The starting design was an antibody Fv modeled against a DUF1016 domain-containing protein from Cyanophyceae.

Target sequence: MSKLEPRPSSTLFQEIRDLIDQARQRTAIAVNAELTLLYWQVGQRIHTQILQGDRATYGRQIINTLSAQLTEVYGKGWSKRQLHQCVQFAIAFPELQIVHN

Starting design: VH: DVQLQESGPSLVKPSQTLSLTCSVTGDPDGDLGVSWIRKFPGNRLEYMGFVNYDGITFYNPSLKSRISITRDTSKNQYYLDLNSVTTEDTATYYCANNDGDYWGQGTLVTVSA VL: DIVLTQSPATLSVTPGNSVSLSCRASQSVLSSLHWYQQKSHESPRLLIKYAKELVSGIPSRFSGSGSGTDFTLSINSVETEDFGMYFCQQSFGLLRTFGGGTKLEIK

Here is the predicted structure of the unmutated complex.
């Protein structure tokens, strides 16, 4: 009596590969949606603070100061340019609704 | 230090325009952002709107058709106009800086026939 | 509108005891929540800004905590000068809103 080693079918391999790929795609979509929402919220908070400010110099300095503070805590990714882009994003889309795909 | 003081009539008839002035002292730059807030009988506070240092205004949507906030930077004065008042507009009216550190003393305005 | 719900509406306390006042927001305001005191015949006075920052000149017996939707103002060892109204106010949105207030009164 010979012993046969089990081999997974090509159908089983394809089913498991599809499960893995679908999970990876859902994770990437969710991460991108959260980052988009974060940048919009950052832009909205900065814009609201500028509008509500007491003094004219507040708006000129808020992004510079915030960029330095965020960079100190979180490292690269919070440059003045990136914060300005967040503000422009929030101005362009004042009522952002994000739909997960 | 910054000081704010409200002035205007204490009695206004229904359908008229309520006009108040906020006079600011101790602000040498003359560009303070100022808010108007009112307190109804029964201790409910309502944020009415602001004018910022660039002259940009924001109005509470519930008042948007009736409210105007303006300023005269040469006099360091800020103005609230509320049109077509009713008895429901009876309140103590305050001006404050936008950061909320400095408030006027408040002025009671009664709307009564 | 962002609705702020303060509880309790009235809080009776014997001087020397400690109290906590609650403010709950209908949606997250992050840390853009401020606390005011208003005594009879006086204007509102800012006590705490941005949930936890004690304003210069305010006694250290006042403290704030919370973020998002649930906020607390604490007064350790209440003094007779502390009796009056307490309001929370949010500045997360352009339309700032106030809570309904808590009256702190002598027991």
């Amino acid at each position: 009596m010979s012993k046969l080693e089990p081999r997974p079918s090509s159908t089983l391999f394809q089913e498991i590969r599809d499960l893995i790929d679908q999970a990876r795609q859902r994770t990437a979509i969710a991460v991108n949606a959260e980052l988009t929402l974060l940048y919009w919220q950052v832009g909205q908070r900065i814009h609201t603070q500028i509008l509500q400010g007491d003094r004219a110099t507040y708006g000129r300095q808020i992004i510079n100061t915030l960029s330095a503070q965020l960079t100190e805590v979180y490292g690269k990714g919070w440059s003045k340019r990136q914060l300005h882009q967040c503000v422009q994003f929030a101005i362009a889309f004042p009522e952002l609704q994000i739909v997960h795909n | 230090d910054v000081q704010l003081q409200e002035s205007g009539p204490s009695l206004v008839k229904p359908s008229q325009t309520l006009s108040l002035t906020c006079s600011v002292t101790g602000d040498p730059d003359g560009d303070l952002g100022v808010s108007w807030i009112r307190k109804f009988p029964g201790n409910r506070l309502e944020y009415m709107g602001f004018v910022n240092y660039d002259g940009i205004t924001f109005y509470n949507p519930s008042l948007k058709s009736r409210i105007s906030i303006t300023r005269d930077t040469s006099k360091n004065q800020y103005y609230l106009d509320l049109n077509s008042v009713t008895t429901e507009d009876t309140a103590t009216y305050y001006c404050a800086n936008n950061d909320g550190d400095y408030w006027g003393q408040g002025t009671l305005v009664t709307v009564s026939a | 509108d962002i609705v702020l719900t303060q509880s309790p509406a009235t809080l009776s306390v014997t001087p020397g005891n400690s109290v906590s006042l609650s403010c709950r927001a209908s949606q997250s305001v992050l840390s853009s929540l401020h606390w005011y005191q208003q005594k009879s015949h006086e204007s509102p006075r800012l006590l705490i800004k941005y949930a936890k920052e004690l304003v210069s000149g305010i006694p250290s017996r006042f403290s704030g905590s919370g973020s998002g939707t649930d906020f607390t103002l604490s007064i350790n060892s209440v003094e007779t000068e502390d009796f009056g109204m307490y309001f929370c106010q949010q500045s997360f949105g352009l339309l700032r809103t106030f809570g309904g207030g808590t009256k702190l009164e002598i027991k």

The Fv sat over the end of a target helix, Arg45 to Gln52, and the following loop, Gly53 to Arg55. VL lay along the helix, while VH gathered around Leu51, Gln52 and the loop. Numbering runs sequentially along each chain, not by an antibody scheme, and residues without a VH or VL label are the target's. Every structure and binding outcome here was computed, and nothing was measured.

## Mutant 1: VH D31N

VH Asp31, in CDR-H1, formed a salt bridge with Arg55. The modeled complex suggested that D31N left binding about where it was. The uncharged asparagine only grazed Asp54 and Arg55, and VL Phe92 lost a backbone hydrogen bond to Arg45. The bridge seemed dispensable, perhaps because VH Asp27 also paired with Arg55.

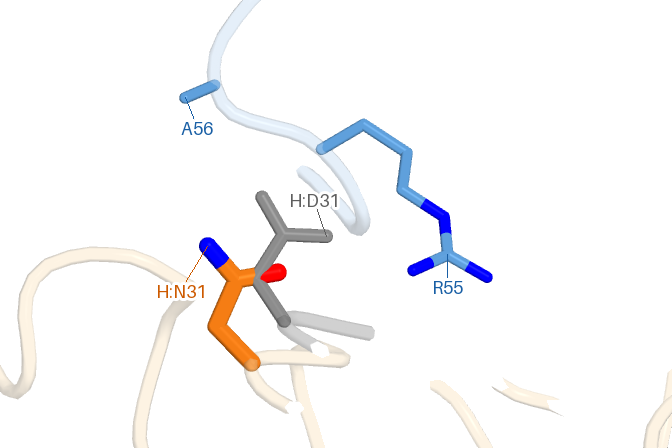
VH D31N beside Arg55 and Ala56, with the old side chain gray, the new one orange and target residues blue. In every panel, a dashed line is a polar contact in that particular model; the text follows the consensus of the predictions, so the two can differ.

## Mutant 2: VH D27W + N52Y

VH Asp27 made that other salt bridge to Arg55, and VH Asn52, in CDR-H2, hydrogen-bonded to the Leu51 backbone. I'd call the pair a heavy loser for predicted binding. No reliable pose emerged. Two small polar residues had become bulky aromatics, so lost bonds or crowding could have been responsible, at either position.

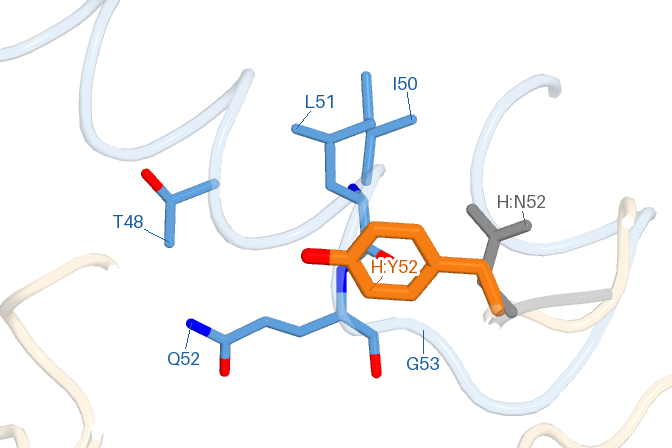
VH N52Y laid onto the earlier design's pose, near Ile50, Leu51 and Gln52.

## Mutant 3: VH F50W

VH Phe50, in CDR-H2, packed against Leu51 and Gln52. For F50W, we'd expect weaker binding than the running best's. The mutant could not be placed with confidence. Tryptophan is still aromatic, but its larger ring system may not have fitted the space.

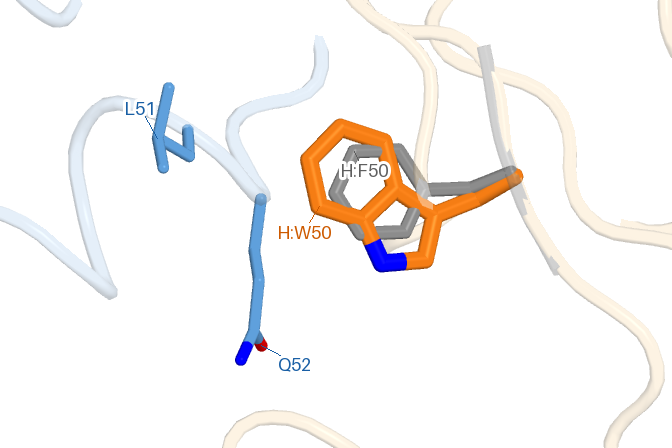
VH F50W laid onto the earlier design's pose, beside Leu51 and Gln52.

## Mutant 4: VH D27G + VL L94F

VH Asp27 paired with Arg55, while VL Leu94, in CDR-L3, rested on Thr48 and Leu51. The modeling suggested that these changes together loosened binding. The pose was uncertain. Glycine removed a charge and phenylalanine added bulk against the helix, and either might have done the damage.

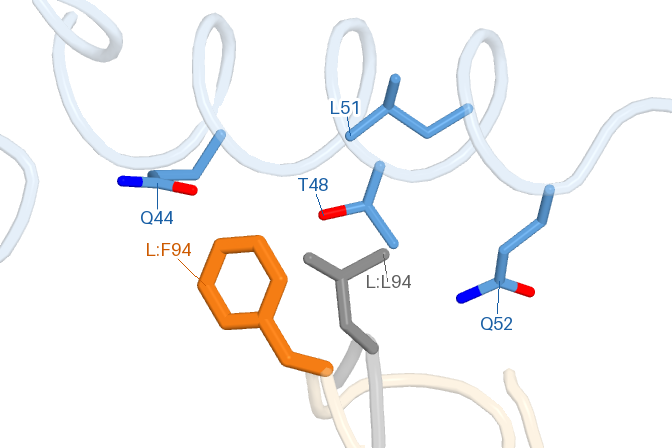
VL L94F laid onto the earlier design's pose, near Thr48, Leu51 and Gln52.

## Mutant 5: VL G93Q

VL Gly93, in CDR-L3, hydrogen-bonded to Gln52 through its backbone. I'd call G93Q a winner for predicted binding, and it became the running best. The glutamine only brushed Thr48 and Gln52. VL Arg96 gained a hydrogen bond to the Gln52 backbone as VH Asn98 lost one, and VH Tyr53 stopped packing on Asp54. These contacts did not explain the gain, though replacing a flexible glycine may have steadied the loop.

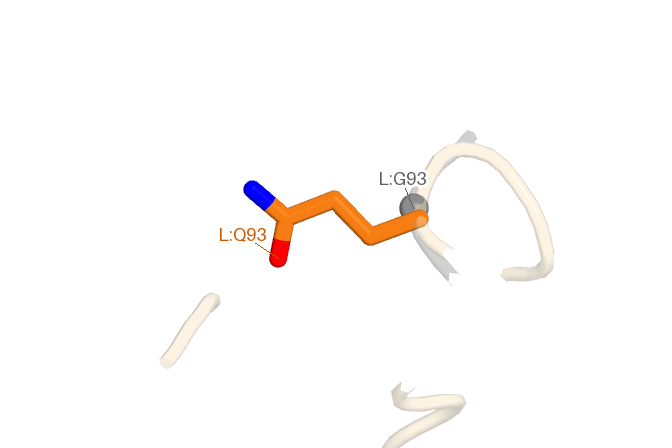
VL G93Q, with no target residue close enough to be drawn.

## Mutant 6: VH F50R

This change put arginine in place of the VH Phe50 ring that lay on Leu51 and Gln52. We'd expect binding to be far weaker than the running best's. No dependable pose was found. A charge probably suited the greasy Leu51 poorly, and together with the tryptophan result this pointed to a need for a nonpolar side chain of limited size.

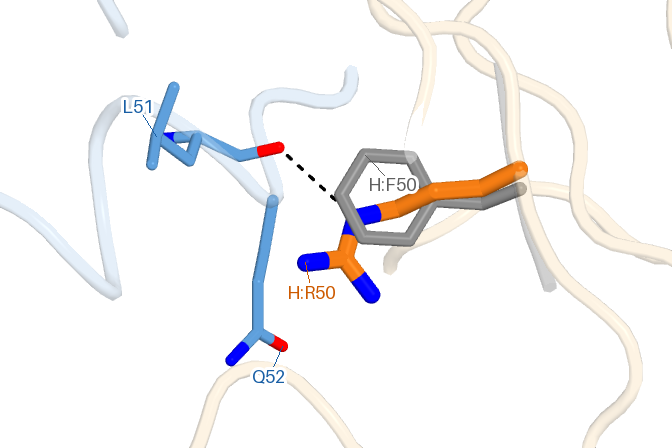
VH F50R beside Leu51 and Gln52.

## Mutant 7: VL L30D + S91G

VL Leu30, in CDR-L1, packed on Arg45, and the backbone of VL Ser91 hydrogen-bonded to Gln52 in the running best. The modeling suggested that the pair loosened binding greatly. It gave no trustworthy pose. Aspartate might pair with an arginine, but it gives up leucine's nonpolar surface, and glycine may have slackened CDR-L3. The two effects could not be separated.

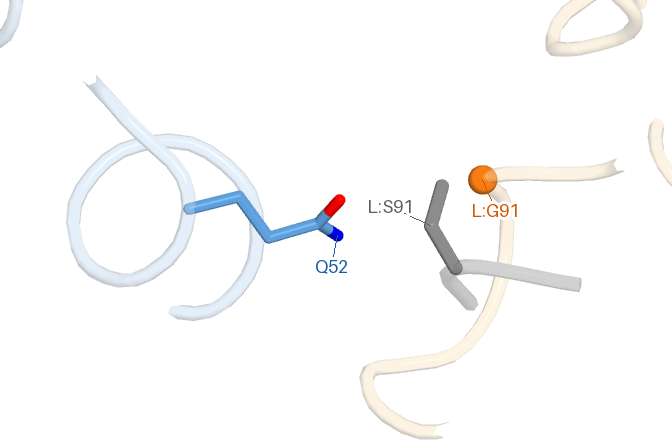
VL S91G near Gln52.

## Mutant 8: VH L32I

VH Leu32, in CDR-H1, packed against Asp54 and Arg55. I'd call L32I neutral for predicted binding, so it was not kept. Isoleucine packed on Asp54 alone, VH Tyr53 regained its contact there, and VH Asn98 lost a bond to the Gly53 backbone. A similar-sized aliphatic residue apparently served about as well.

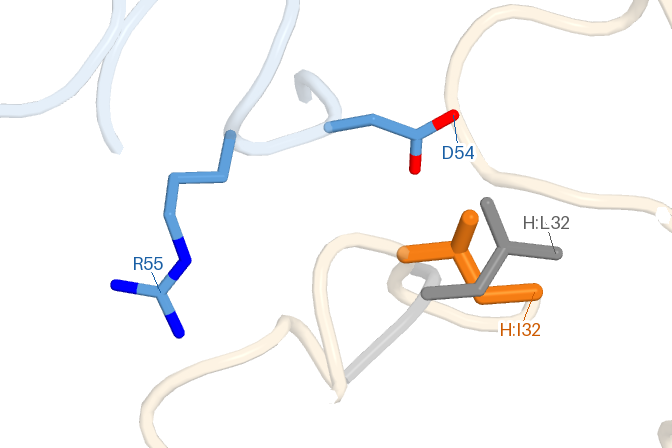
VH L32I beside Asp54 and Arg55.

## Mutant 9: VH D31S

Here serine replaced VH Asp31, still salt-bridged to Arg55. For D31S, we'd expect binding on par with the running best's. Serine made only glancing contact with Asp54 and Arg55, while VH Tyr53 again picked up Asp54. As with asparagine, the charge appeared unnecessary.

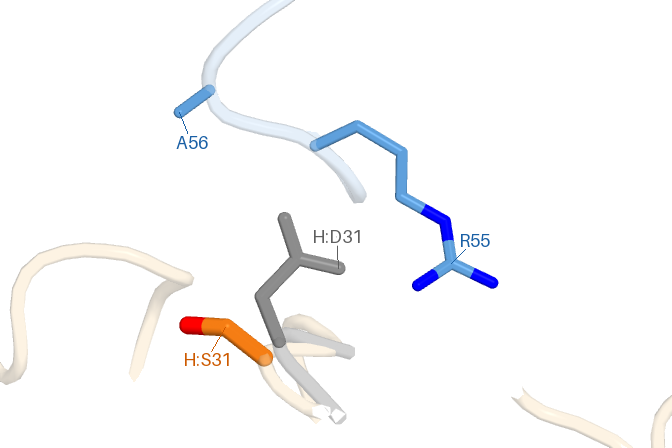
VH D31S near Arg55 and Ala56.

## Mutant 10: VL F92Y + L94S

In CDR-L3, VL Phe92 packed on Arg45 and bonded to it through the backbone, while VL Leu94 covered Thr48 and Leu51. The modeling suggested that the pair weakened binding sharply. The pose could not be trusted. Serine would leave the nonpolar patch on the helix uncovered, a plausible cost, but tyrosine's added hydroxyl could not be ruled out.

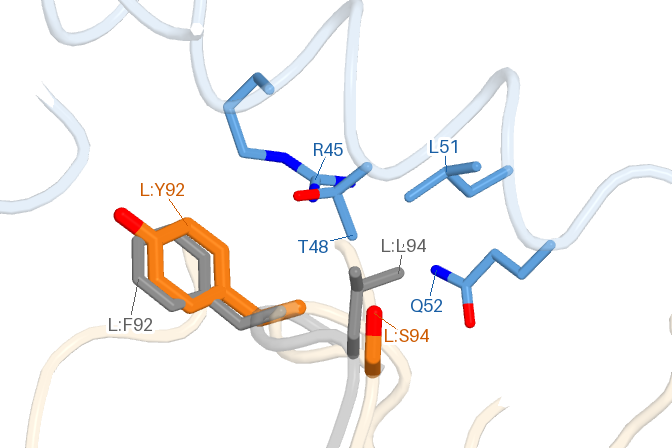
VL F92Y + L94S with Arg45, Thr48, Leu51 and Gln52.

## Mutant 11: VH D99G

VH Asp99, in CDR-H3, packed on Asp54 and bonded to it through the backbone, bringing two negative charges close together. I'd call D99G neutral for predicted binding, and it was set aside. Glycine kept the backbone bond, while VL Arg96 lost its bond to the Gln52 backbone. Relief from repulsion may have been offset by lost packing or added flexibility.

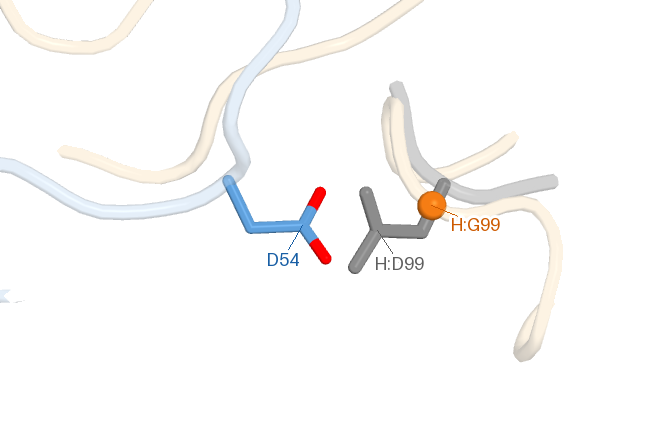
VH D99G beside Asp54.

## Mutant 12: VH D99S + VL Y50G

VH Asp99 faced the like-charged Asp54, and VL Tyr50, in CDR-L2, hydrogen-bonded to Gln49. For this mutant, we'd expect stronger binding, and both changes were carried into the running best. Serine kept the backbone bond to Asp54 and added one from its side chain. VL Gly50 made no lasting contact, and VL Arg96 lost its bond to the Gln52 backbone. Trading repulsion for a hydrogen bond, which glycine at VH 99 could not supply, was an attractive explanation, but neither change was tested alone.

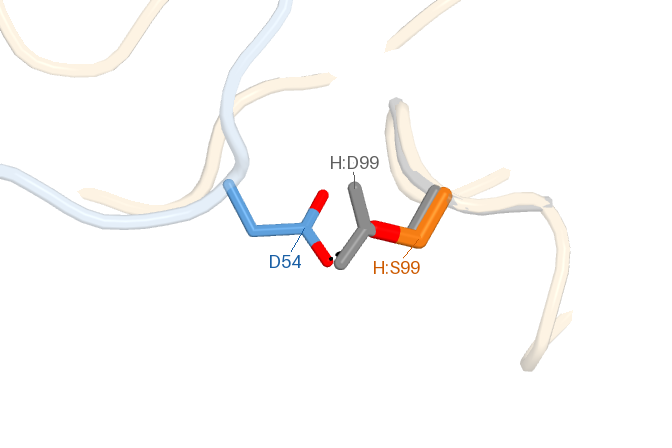
VH D99S beside Asp54.

## Mutant 13: VL F92W

VL Phe92 lay against Arg45 and bonded to it through the backbone. The modeled complex suggested that F92W loosened binding relative to the running best. Tryptophan kept both interactions, and VH Asp31 even gained a bond to the Ala56 backbone, so the contacts did not account for the loss.

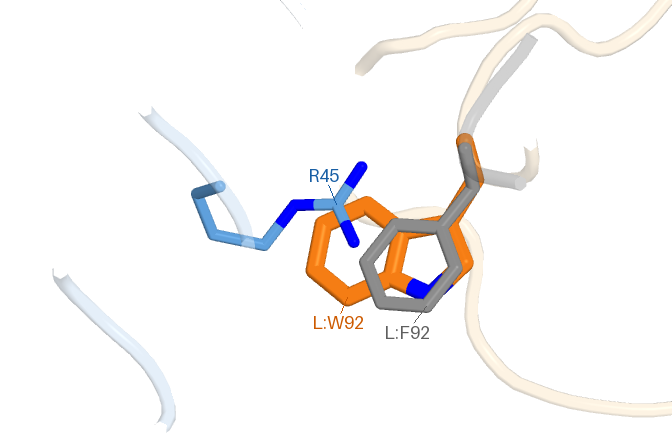
VL F92W beside Arg45.

## Mutant 14: VL R96S

VL Arg96, in CDR-L3, packed on Gln52 and hydrogen-bonded to it. I'd call R96S neutral for predicted binding, and arginine stayed. Serine had no steady hold on the target, and VH Phe50 lost its packing on Gln52. New bonds from the VL Gln93 backbone to Gln52 and from VH Asp31 to the Ala56 backbone may have compensated.

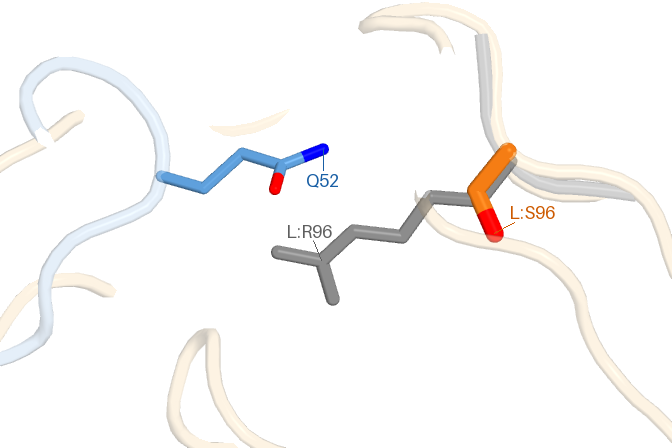
VL R96S near Gln52.

## Mutant 15: VH N97Y

VH Asn97, in CDR-H3, hydrogen-bonded to Asp54 and packed against it. For N97Y, we'd expect binding to match the running best's, which therefore stood. Tyrosine kept only the packing. VH Asp31 and VH Leu32 let go of Arg55, and VH Phe50 of Gln52, while VL Gln93 and VL Leu94 gained contacts with Gln52. The losses and gains seemed to cancel.

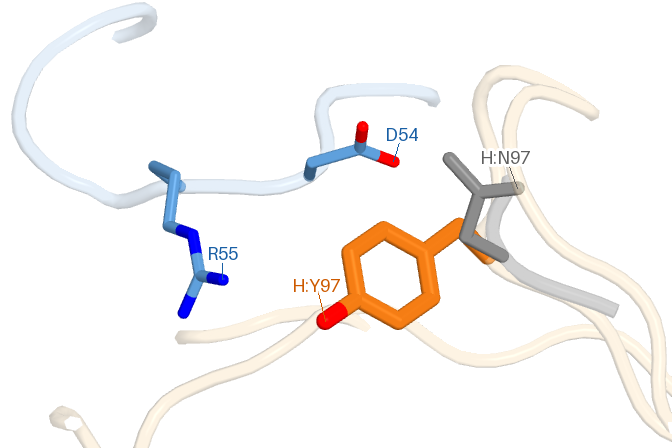
VH N97Y near Asp54 and Arg55.

## Mutant 16: VH G33S

VH Gly33, in CDR-H1, made a backbone-to-backbone hydrogen bond with Asp54. The modeled complex suggested that G33S tightened binding, making it the running best. Serine kept that bond, packed on Asp54 and added hydrogen bonds to the Gly53 and Asp54 backbones. VH Asp31 gained contacts with Arg55 and Ala56, VH Asn98 switched its bond from the Gly53 backbone to that of Gln52, and VL Arg96 stopped packing on Gln52. A small hydroxyl probably suited the loop, whose backbone groups have no helical partners to satisfy them.

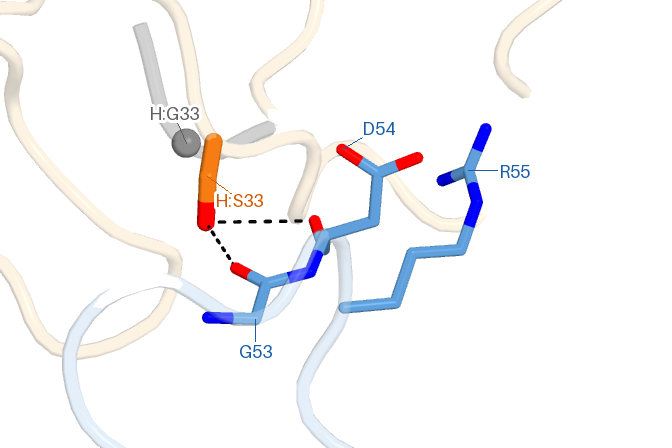
VH G33S beside Gly53, Asp54 and Arg55.

## Mutant 17: VH S33N

VH Ser33 held the backbones of Gly53 and Asp54. I'd call S33N a loser for predicted binding. Asparagine kept the Gly53 bond and the backbone-to-backbone bond and packed on Asp54 and Arg55, but lost the side-chain bond to Asp54. VH Asp31, VH Phe50 and VH Tyr53 each lost a contact, despite new bonds from VH Asn98 and VL Gln93. The longer side chain probably fitted less well and shifted its neighbors.

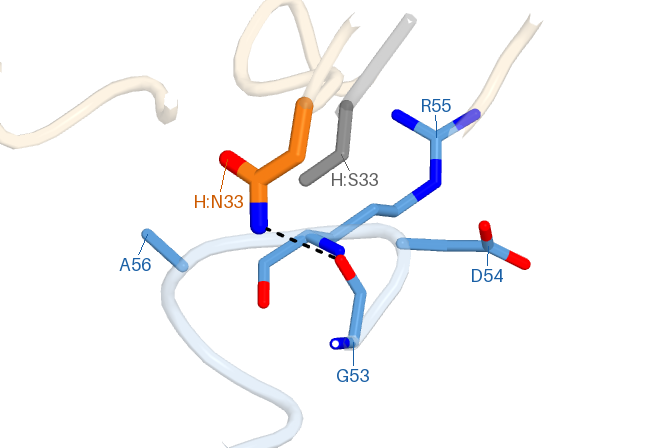
VH S33N with Gly53, Asp54, Arg55 and Ala56.

## What the target wants

The best design overall was mutant 16, carrying VH G33S + D99S and VL Y50G + G93Q. Its predicted binding was far better than the starting design's, with moderate confidence in the interface.

Final design: VH: DVQLQESGPSLVKPSQTLSLTCSVTGDPDGDLSVSWIRKFPGNRLEYMGFVNYDGITFYNPSLKSRISITRDTSKNQYYLDLNSVTTEDTATYYCANNSGDYWGQGTLVTVSA VL: DIVLTQSPATLSVTPGNSVSLSCRASQSVLSSLHWYQQKSHESPRLLIKGAKELVSGIPSRFSGSGSGTDFTLSINSVETEDFGMYFCQQSFQLLRTFGGGTKLEIK

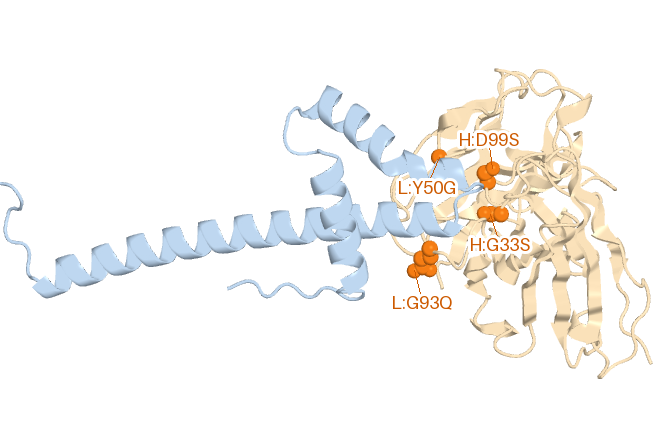
The whole final complex, with the target pale blue, the binder pale orange and side chains that differ from the start as orange spheres.

The predictions favored small hydrogen-bonding side chains around Gly53 and Asp54. Serine at VH 33 beat both glycine and asparagine, and serine at VH 99 belonged to an improving pair, although merely removing that position's charge brought no gain.

Along the helix, they favored nonpolar side chains of moderate size: phenylalanine at VH 50 against Leu51 and Gln52, and at VL 92 against Arg45. Leucines at VL 30 and VL 94, like VH Asp27 and VH Asn52, looked worth keeping, but were changed only in pairs. Glutamine was preferred to glycine at VL 93 for unclear reasons, while VH 31, VH 32, VH 97 and VL 96 tolerated the substitutions tried.

The changes to avoid, on these predictions, were tryptophan at either phenylalanine, arginine against Leu51, and a longer side chain such as asparagine at VH 33.